Designing a nanobody against a DUF4412 domain-containing protein

The target is a DUF4412 domain-containing protein from a Flavobacteriales bacterium.

Target sequence: MRTYLILSLSLLWATVAQGQSNTDMMKAIMGGQGQVEQDNSPFKPLGFTGSYTWVINSYKGGTLDKDSPMLLRMAFDDEHMAWEPQARPNEGAMRMIFDLKNKVNYTLMTDEKGKRTGVKMKAMRITMNDADHASDKATQVVRTQETKVIDEHTCRKYTYKDEEGSGVAWIAEDVKFNAFEALGSMVGARADRWQMAPYQGMVMENAWTSADGGERVEMSTRDLVIGKVDKALFSTDGYELQDMTNLPVFGR

Starting nanobody, numbered sequentially along the chain: QVQLVESGGGLVQPGGSLRLSCVASGFFFSHASMNWFRQAPGKEREFVAGVSLSSGRTYYADSVKGRFTVSRDDAKNTVYLQMNSLKPEDTGVYYCKRTDHAVNLALWGQGTQVTVSS

The two are predicted to dock like this:
Amino acid sequence: MRTYLILSLSLLWATVAQGQSNTDMMKAIMGGQGQVEQDNSPFKPLGFTGSYTWVINSYKGGTLDKDSPMLLRMAFDDEHMAWEPQARPNEGAMRMIFDLKNKVNYTLMTDEKGKRTGVKMKAMRITMNDADHASDKATQVVRTQETKVIDEHTCRKYTYKDEEGSGVAWIAEDVKFNAFEALGSMVGARADRWQMAPYQGMVMENAWTSADGGERVEMSTRDLVIGKVDKALFSTDGYELQDMTNLPVFGR
Amino acid sequence: QVQLVESGGGLVQPGGSLRLSCVASGFFFSHASMNWFRQAPGKEREFVAGVSLSSGRTYYADSVKGRFTVSRDDAKNTVYLQMNSLKPEDTGVYYCKRTDHAVNLALWGQGTQVTVSS
Repeated sequence: MRTYLILSLSLLWATVAQGQSNTDMMKAIMGGQGQVEQDNSPFKPLGFTGSYTWVINSYKGGTLDKDSPMLLRMAFDDEHMAWEPQARPNEGAMRMIFDLKNKVNYTLMTDEKGKRTGVKMKAMRITMNDADHASDKATQVVRTQETKVIDEHTCRKYTYKDEEGSGVAWIAEDVKFNAFEALGSMVGARADRWQMAPYQGMVMENAWTSADGGERVEMSTRDLVIGKVDKALFSTDGYELQDMTNLPVFGR
Repeated sequence: QVQLVESGGGLVQPGGSLRLSCVASGFFFSHASMNWFRQAPGKEREFVAGVSLSSGRTYYADSVKGRFTVSRDDAKNTVYLQMNSLKPEDTGVYYCKRTDHAVNLALWGQGTQVTVSS
């Protein structure tokens, strides 16, 4: 479902391009009691330099989905994060870059003919009230005694269960980087299933099964590199950028 | 950036109807569910209804079965909650939640107020 990502970006761009009503329109689109605001939080170095690829397989009724596997390359240093899904044949390529120091994000696109364009936007936060944290039913997470080795890392088995389903994660606890939490911080979301239990380390495998047993998702971390990263993944060189950081998108 | 936008809340009389929308924006969610929760003042947030975006299966809390319907428009990355035969006890802030089960990431919208009052 690439359509939902592309459609969402198009809606945002059309809203911003229309001028002074964009701030009011954005508030209406967001709805509810929270506020959308520019992320003005102090810069904090990420504390991890490295890269890996997530390999995701989805199953319906035990049958591997035709769009599996999906590969998502992830890269990090103290000031940047980058996400790059593997392009399928006859599809355009996309890469997202999060500049944590300057509080800007880039969405970079390469079409089927090789044309490179991108959008630069201010980093955003959605401010939620404290009741959201206190009122959520916690996912039951259990750190078990079971271990196994994955790619030369001793991994601890965690199990989790809620009303949607249940799963198992294998965490390399010696790698001090919580990839789920990092992803959540980039998109203004939370690693909801991990909030109520201490969890530290790199997820090396995750598998989830729906409560009715009809769906299953499996994820593994491949090609883990710690301590170095290809800096080209954070570069916008060669892309024609539309800079949208100066447009009035907030309540002014 | 990935965001969820709820809309369609408002004030309605008992027995009335409202239709809520939840639009997701941002990068990839290949295997996700979209769920509606609600929270009345002073109460815990509770599950209302949901849909698996991969299978299309829908789920409902007992208190809303037969009155609420979840539907979706994959082309618009949107999930709807049709609320019929509304009761005062349906009053609260309605939130949508998108869960990506491969990476254990949940996104919450900011919520939309629904008030059922005579």

Binding has not been measured, and every structure and effect described here is a computed prediction.

With the starting nanobody as the baseline, what does F28M in CDR1 do? Predicted affinity stays about level. Binder Phe28 only grazes target Tyr4, and methionine merely brushes Tyr4 and Leu5, so little seems to depend on either side chain. The change is not kept.

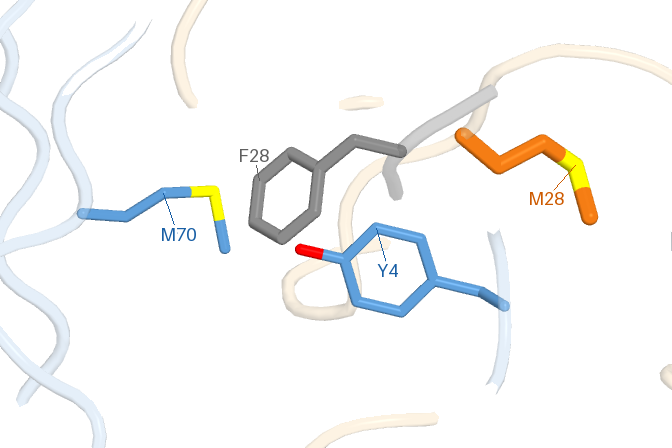
F28M beside target Tyr4 and Met70, with the old side chain in gray, the new one in orange and target residues in blue. Only one of the repeated predictions is pictured each time, with dashes for its possible hydrogen bonds; only those that persist from model to model count as bonds in the text.

How does the neighboring change F29L fare? It leaves predicted affinity about the same. The pose moves, position 29 loses its backbone hydrogen bond to target Tyr4, and binder Phe27 leaves target Leu5 and Trp83. New salt bridges from binder Lys97 to target Asp162 and Glu164 may compensate. Phe29 stays.

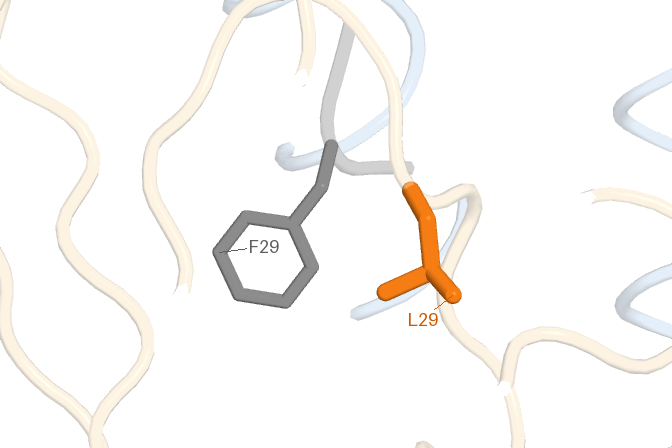
F29L, with the old binder laid onto the new pose and no target residue near enough to draw.

What happens with F29Y/T99G/L107R, spanning CDR1 and CDR3? Predicted affinity falls steeply. In the baseline, the binder's Phe29 backbone bonds to target Tyr4, its Thr99 skims target Glu164 and Arg193, and its Leu107 rests on target Ala189. The candidate cannot be placed reliably, so contacts do not reveal which change is responsible. All are dropped.

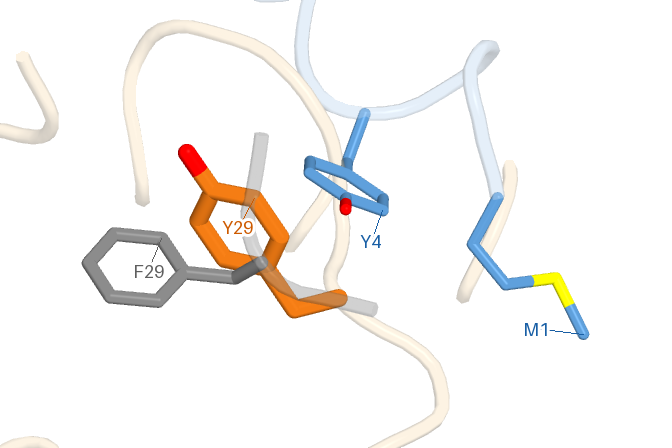
F29Y near target Met1 and Tyr4, with the candidate laid onto the baseline pose.

What is the effect of S52K in CDR2? Predicted affinity falls, and the baseline stands. Binder Ser52 hydrogen-bonds to target Glu215, whereas lysine lies against that glutamate without forming a salt bridge. Binder Val5 also loses target Ile29. A short, well-placed hydroxyl appears to suit this spot better than a long, charged side chain.

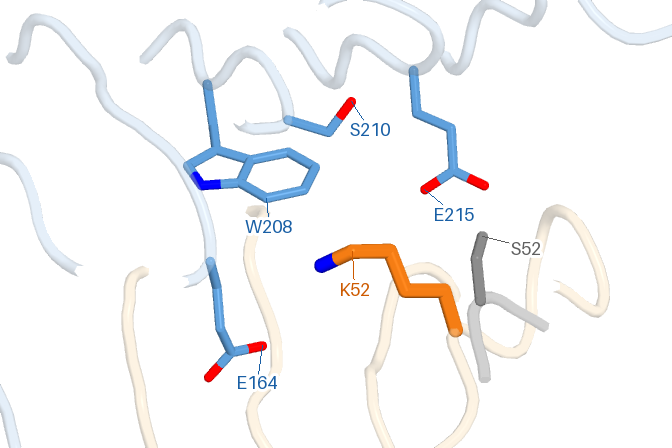
S52K with target Glu164, Trp208, Ser210 and Glu215.

And N35R, in CDR1? There is no clear change in predicted affinity. Binder Asn35 hydrogen-bonds to target Glu164, while arginine forms salt bridges with Asp162, Glu163 and Glu164. However, the nanobody shifts and its His101 comes off Glu164, which may cancel the benefit. Asn35 is retained.

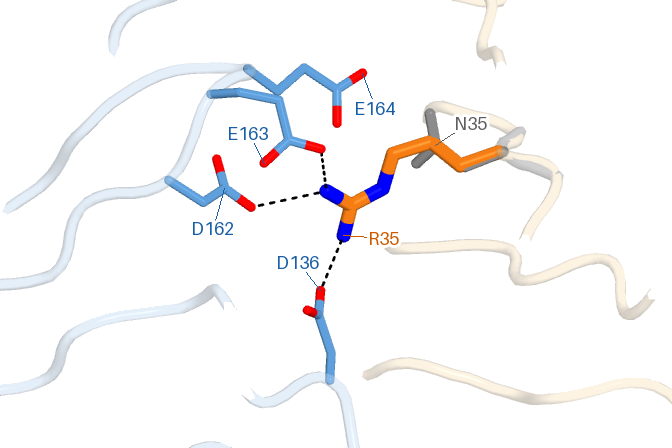
N35R with target Asp136, Asp162, Glu163 and Glu164, the old binder laid onto the new pose.

Where does H31V, also in CDR1, lead? Predicted affinity rises, making this candidate the baseline. Binder His31 hydrogen-bonds to target Ser58 and touches Val217; valine instead meets target Glu215 in an altered pose. Binder Val2, Gln3 and Phe27 each give up a contact, so the contacts alone do not explain the gain. The smaller side chain may let the loop settle more comfortably.

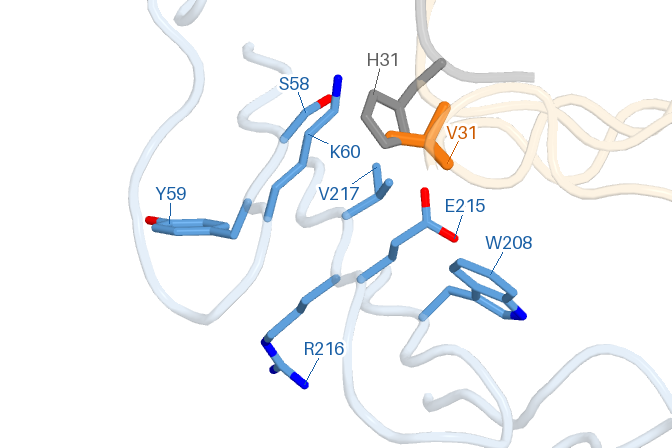
H31V among target Ser58, Lys60, Trp208, Glu215 and Val217.

What comes of S30P/D100E/A102G, across CDR1 and CDR3? The combination raises predicted affinity and joins H31V in the baseline. Binder Ser30 only brushes the target, but proline sits against target Ile56 and Met70. Binder position 100 has no stable contact before or after. Binder Gly102 keeps the backbone hydrogen bond to target Asn206 while losing alanine's contacts with Ile56 and Val217.

Elsewhere, binder Val31 reaches target Trp208 and the binder's Ser54 backbone bonds to target Lys60, though binder Phe29 and Val103 leave target Trp83 and Phe180, respectively. Proline's nonpolar ring plausibly suits its hydrophobic neighbors, but no single change can be credited.

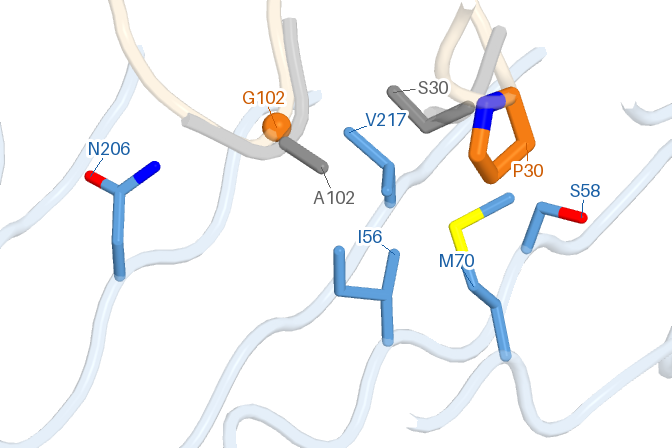
A102G and S30P with target Ile56, Ser58, Met70, Asn206 and Val217.

What if that proline becomes tyrosine, in P30Y? A large fall in predicted affinity follows, so Pro30 stays. Tyrosine keeps target Ile56 but loses Met70. The pose changes, breaking hydrogen bonds from binder Asn104 to target Tyr160 and Asn206, and from the binder's Ser55 backbone to target Glu215. Despite new packing elsewhere, the bulky ring probably fits only by displacing the nanobody.

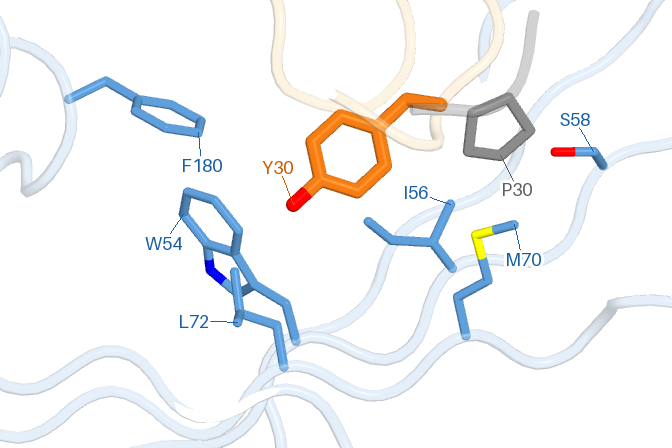
P30Y with target Trp54, Ile56, Ser58, Met70, Leu72 and Phe180.

How does G26S/F29H/H101R, in CDR1 and CDR3, compare? Predicted affinity falls, and the candidate is set aside. Binder Arg101 keeps histidine's contact with target Trp208 and gains salt bridges to Asp162 and Glu164. Yet binder Phe29, by now nestled among target Ile56, Met70, Leu72 and Leu183, gives way to a histidine that hardly reaches Met70. Binder position 26 also loses its backbone hydrogen bond to target Ser8, and the pose moves. Lost hydrophobic packing may outweigh the added charge pairs, though the changes are not separated.

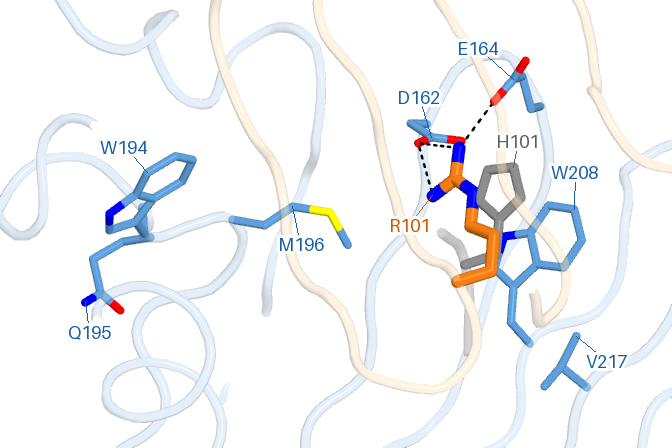
H101R near target Asp162, Glu164, Trp194 and Trp208.

What does V103I do in CDR3? Predicted affinity is essentially unchanged, and Val103 remains. Valine contacts target Trp54 and Leu183, while isoleucine contacts Trp54, Phe180 and Met219. In the shifted pose, binder Asn104 trades its hydrogen bonds with target Tyr160 and Asn206 for bonding to Tyr199. Gains and losses appear to balance.

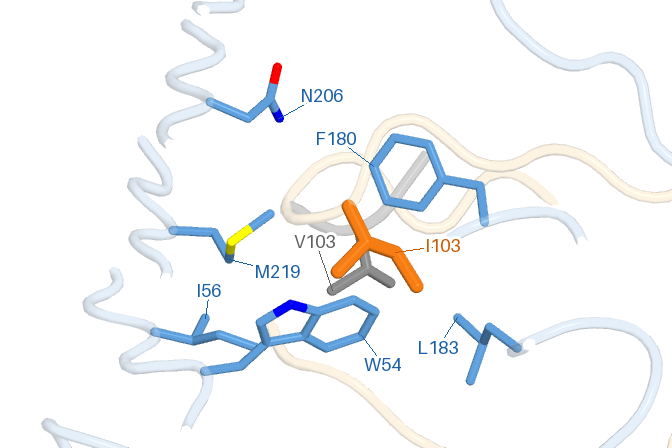
V103I among target Trp54, Ile56, Phe180, Leu183, Asn206 and Met219.

What follows from Y59R in CDR2? Predicted affinity rises, and Arg59 enters the baseline. The binder's tyrosine has no lasting contact with the target, whereas arginine forms a salt bridge with target Glu164. Binder Val5 also picks up target Met25. The likely advantage is that an idle position gains a charge pair without disturbing the pose.

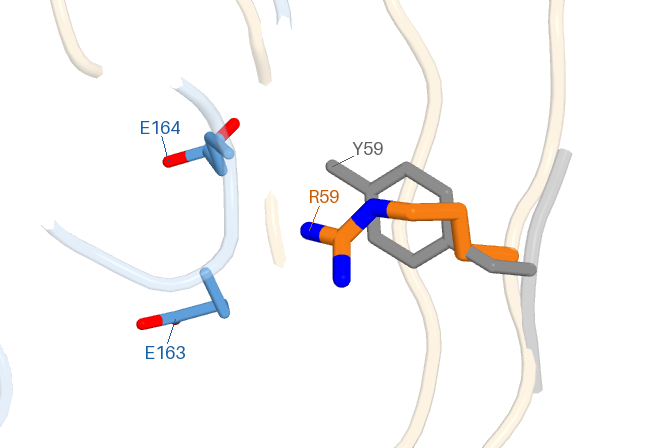
Y59R with target Glu163 and Glu164.

How about P30L/R57K/L105F, with a change in each CDR? This candidate lowers predicted affinity and is discarded. Binder Leu30 touches target Ser58 in place of Ile56 and Met70. Binder Lys57 preserves the salt bridge to target Asp212 but not arginine's packing. Binder Phe105 keeps target Leu183 and exchanges Gly184 and Ala191 for Phe180 and Trp194. As the nanobody moves, its Val5 and Phe29 lose some hydrophobic contacts. Replacing proline may be costly, as in P30Y, but the other changes could contribute.

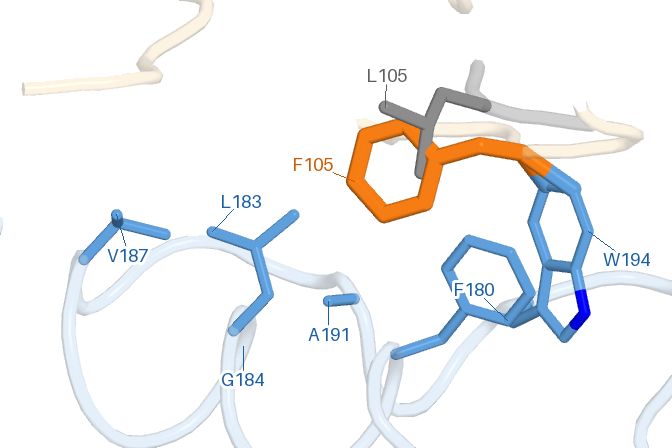
L105F with target Phe180, Leu183, Gly184, Val187, Ala191 and Trp194.

Back in CDR1, what is the result of N35I? Predicted affinity falls, so Asn35 is kept. Isoleucine lies against target Glu164 but cannot supply asparagine's hydrogen bond. Covering a carboxylate without offering a polar partner is probably unfavorable, which also fits the tolerance of arginine here.

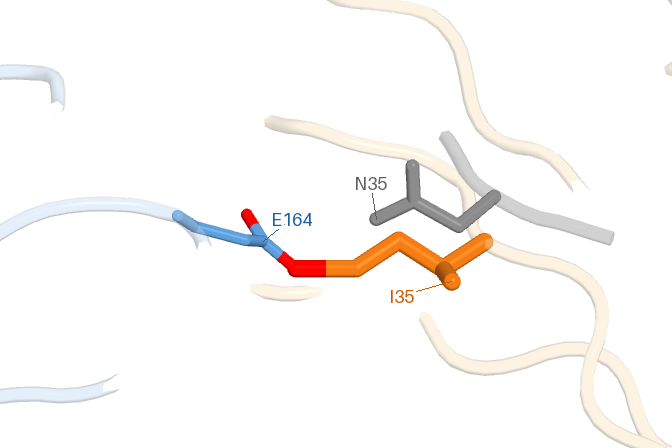
N35I beside target Glu164.

What does G26V/V31G/S55K bring to CDR1 and CDR2? It brings a fall in predicted affinity, and the baseline holds. Binder position 26 goes from no stable contact to grazing target Leu11. Binder Gly31 loses valine's packing against target Trp208 and Val217. Binder Lys55 keeps target Glu215, adding contact with Lys60 and a hydrogen bond to the Gly214 backbone. The pose shifts, separating binder Val2 from target Val187. Removing the side chain at position 31 is a plausible cause, though it is not tested alone.

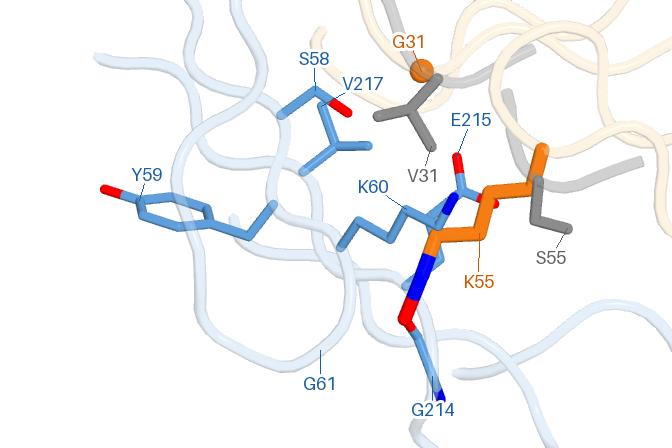
S55K and V31G near target Ser58, Lys60, Gly214, Glu215 and Val217.

How does S55R fare by itself in CDR2? Predicted affinity holds roughly steady, and the change is not adopted. Like serine, arginine rests against target Glu215, and it also contacts Gly214 and hydrogen-bonds to its backbone. Binder Phe28 and Pro30 gain contacts near the target's N-terminus, while binder Val5 loses target Met25. The position seems to accept a long basic side chain without profiting from it.

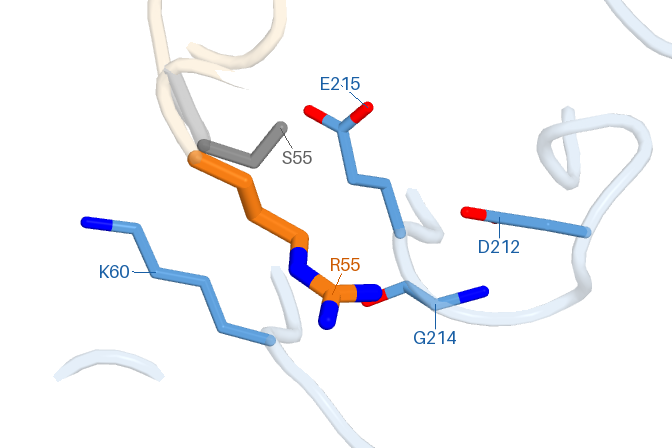
S55R with target Lys60, Asp212, Gly214 and Glu215.

The best design overall carries S30P/H31V/Y59R/D100E/A102G. Its predicted affinity is far above that of the starting nanobody, and its interface is modelled with moderate confidence.

Final sequence: QVQLVESGGGLVQPGGSLRLSCVASGFFFPVASMNWFRQAPGKEREFVAGVSLSSGRTRYADSVKGRFTVSRDDAKNTVYLQMNSLKPEDTGVYYCKRTEHGVNLALWGQGTQVTVSS

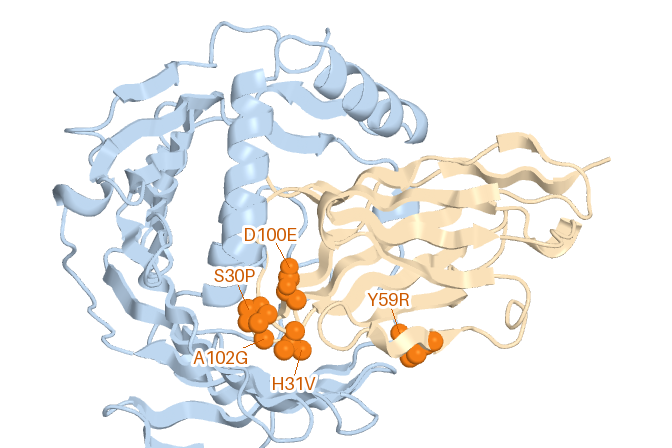
The final complex, with the target in pale blue, the binder in pale orange and side chains that differ from the start as orange spheres.

Against this target, the predictions favor a hydrophobic center with well-placed polar partners around it. In CDR1, aromatic Phe27 and Phe29 and compact Pro30 together cover target Ile56, Met70, Leu72, Trp83, Met94 and Leu183, while the binder's small, branched Val31 meets target Trp208 and Val217. In CDR3, aliphatic Val103 and Leu105 share target Leu183, and binder His101 lies against target Glu164 and Trp208. The binder's Asn104 and Gly102 backbone hydrogen-bond to target Asn206, with Asn104 also reaching target Tyr160.

At the target's acidic residues, the predictions favor hydrogen-bond donors and suitably placed positive charges: binder Ser33, Asn35 and Arg59 for target Glu164, binder Ser52 and Ser54 for target Glu215, and binder Arg57 for target Asp212. They disfavor a bulky aromatic at binder position 30, lysine at 52 and a nonpolar side chain at 35. Less certainly, since the evidence comes from combined changes, they argue against histidine at 29 and glycine at 31. New contacts tend to add little predicted affinity when they come at the expense of existing ones.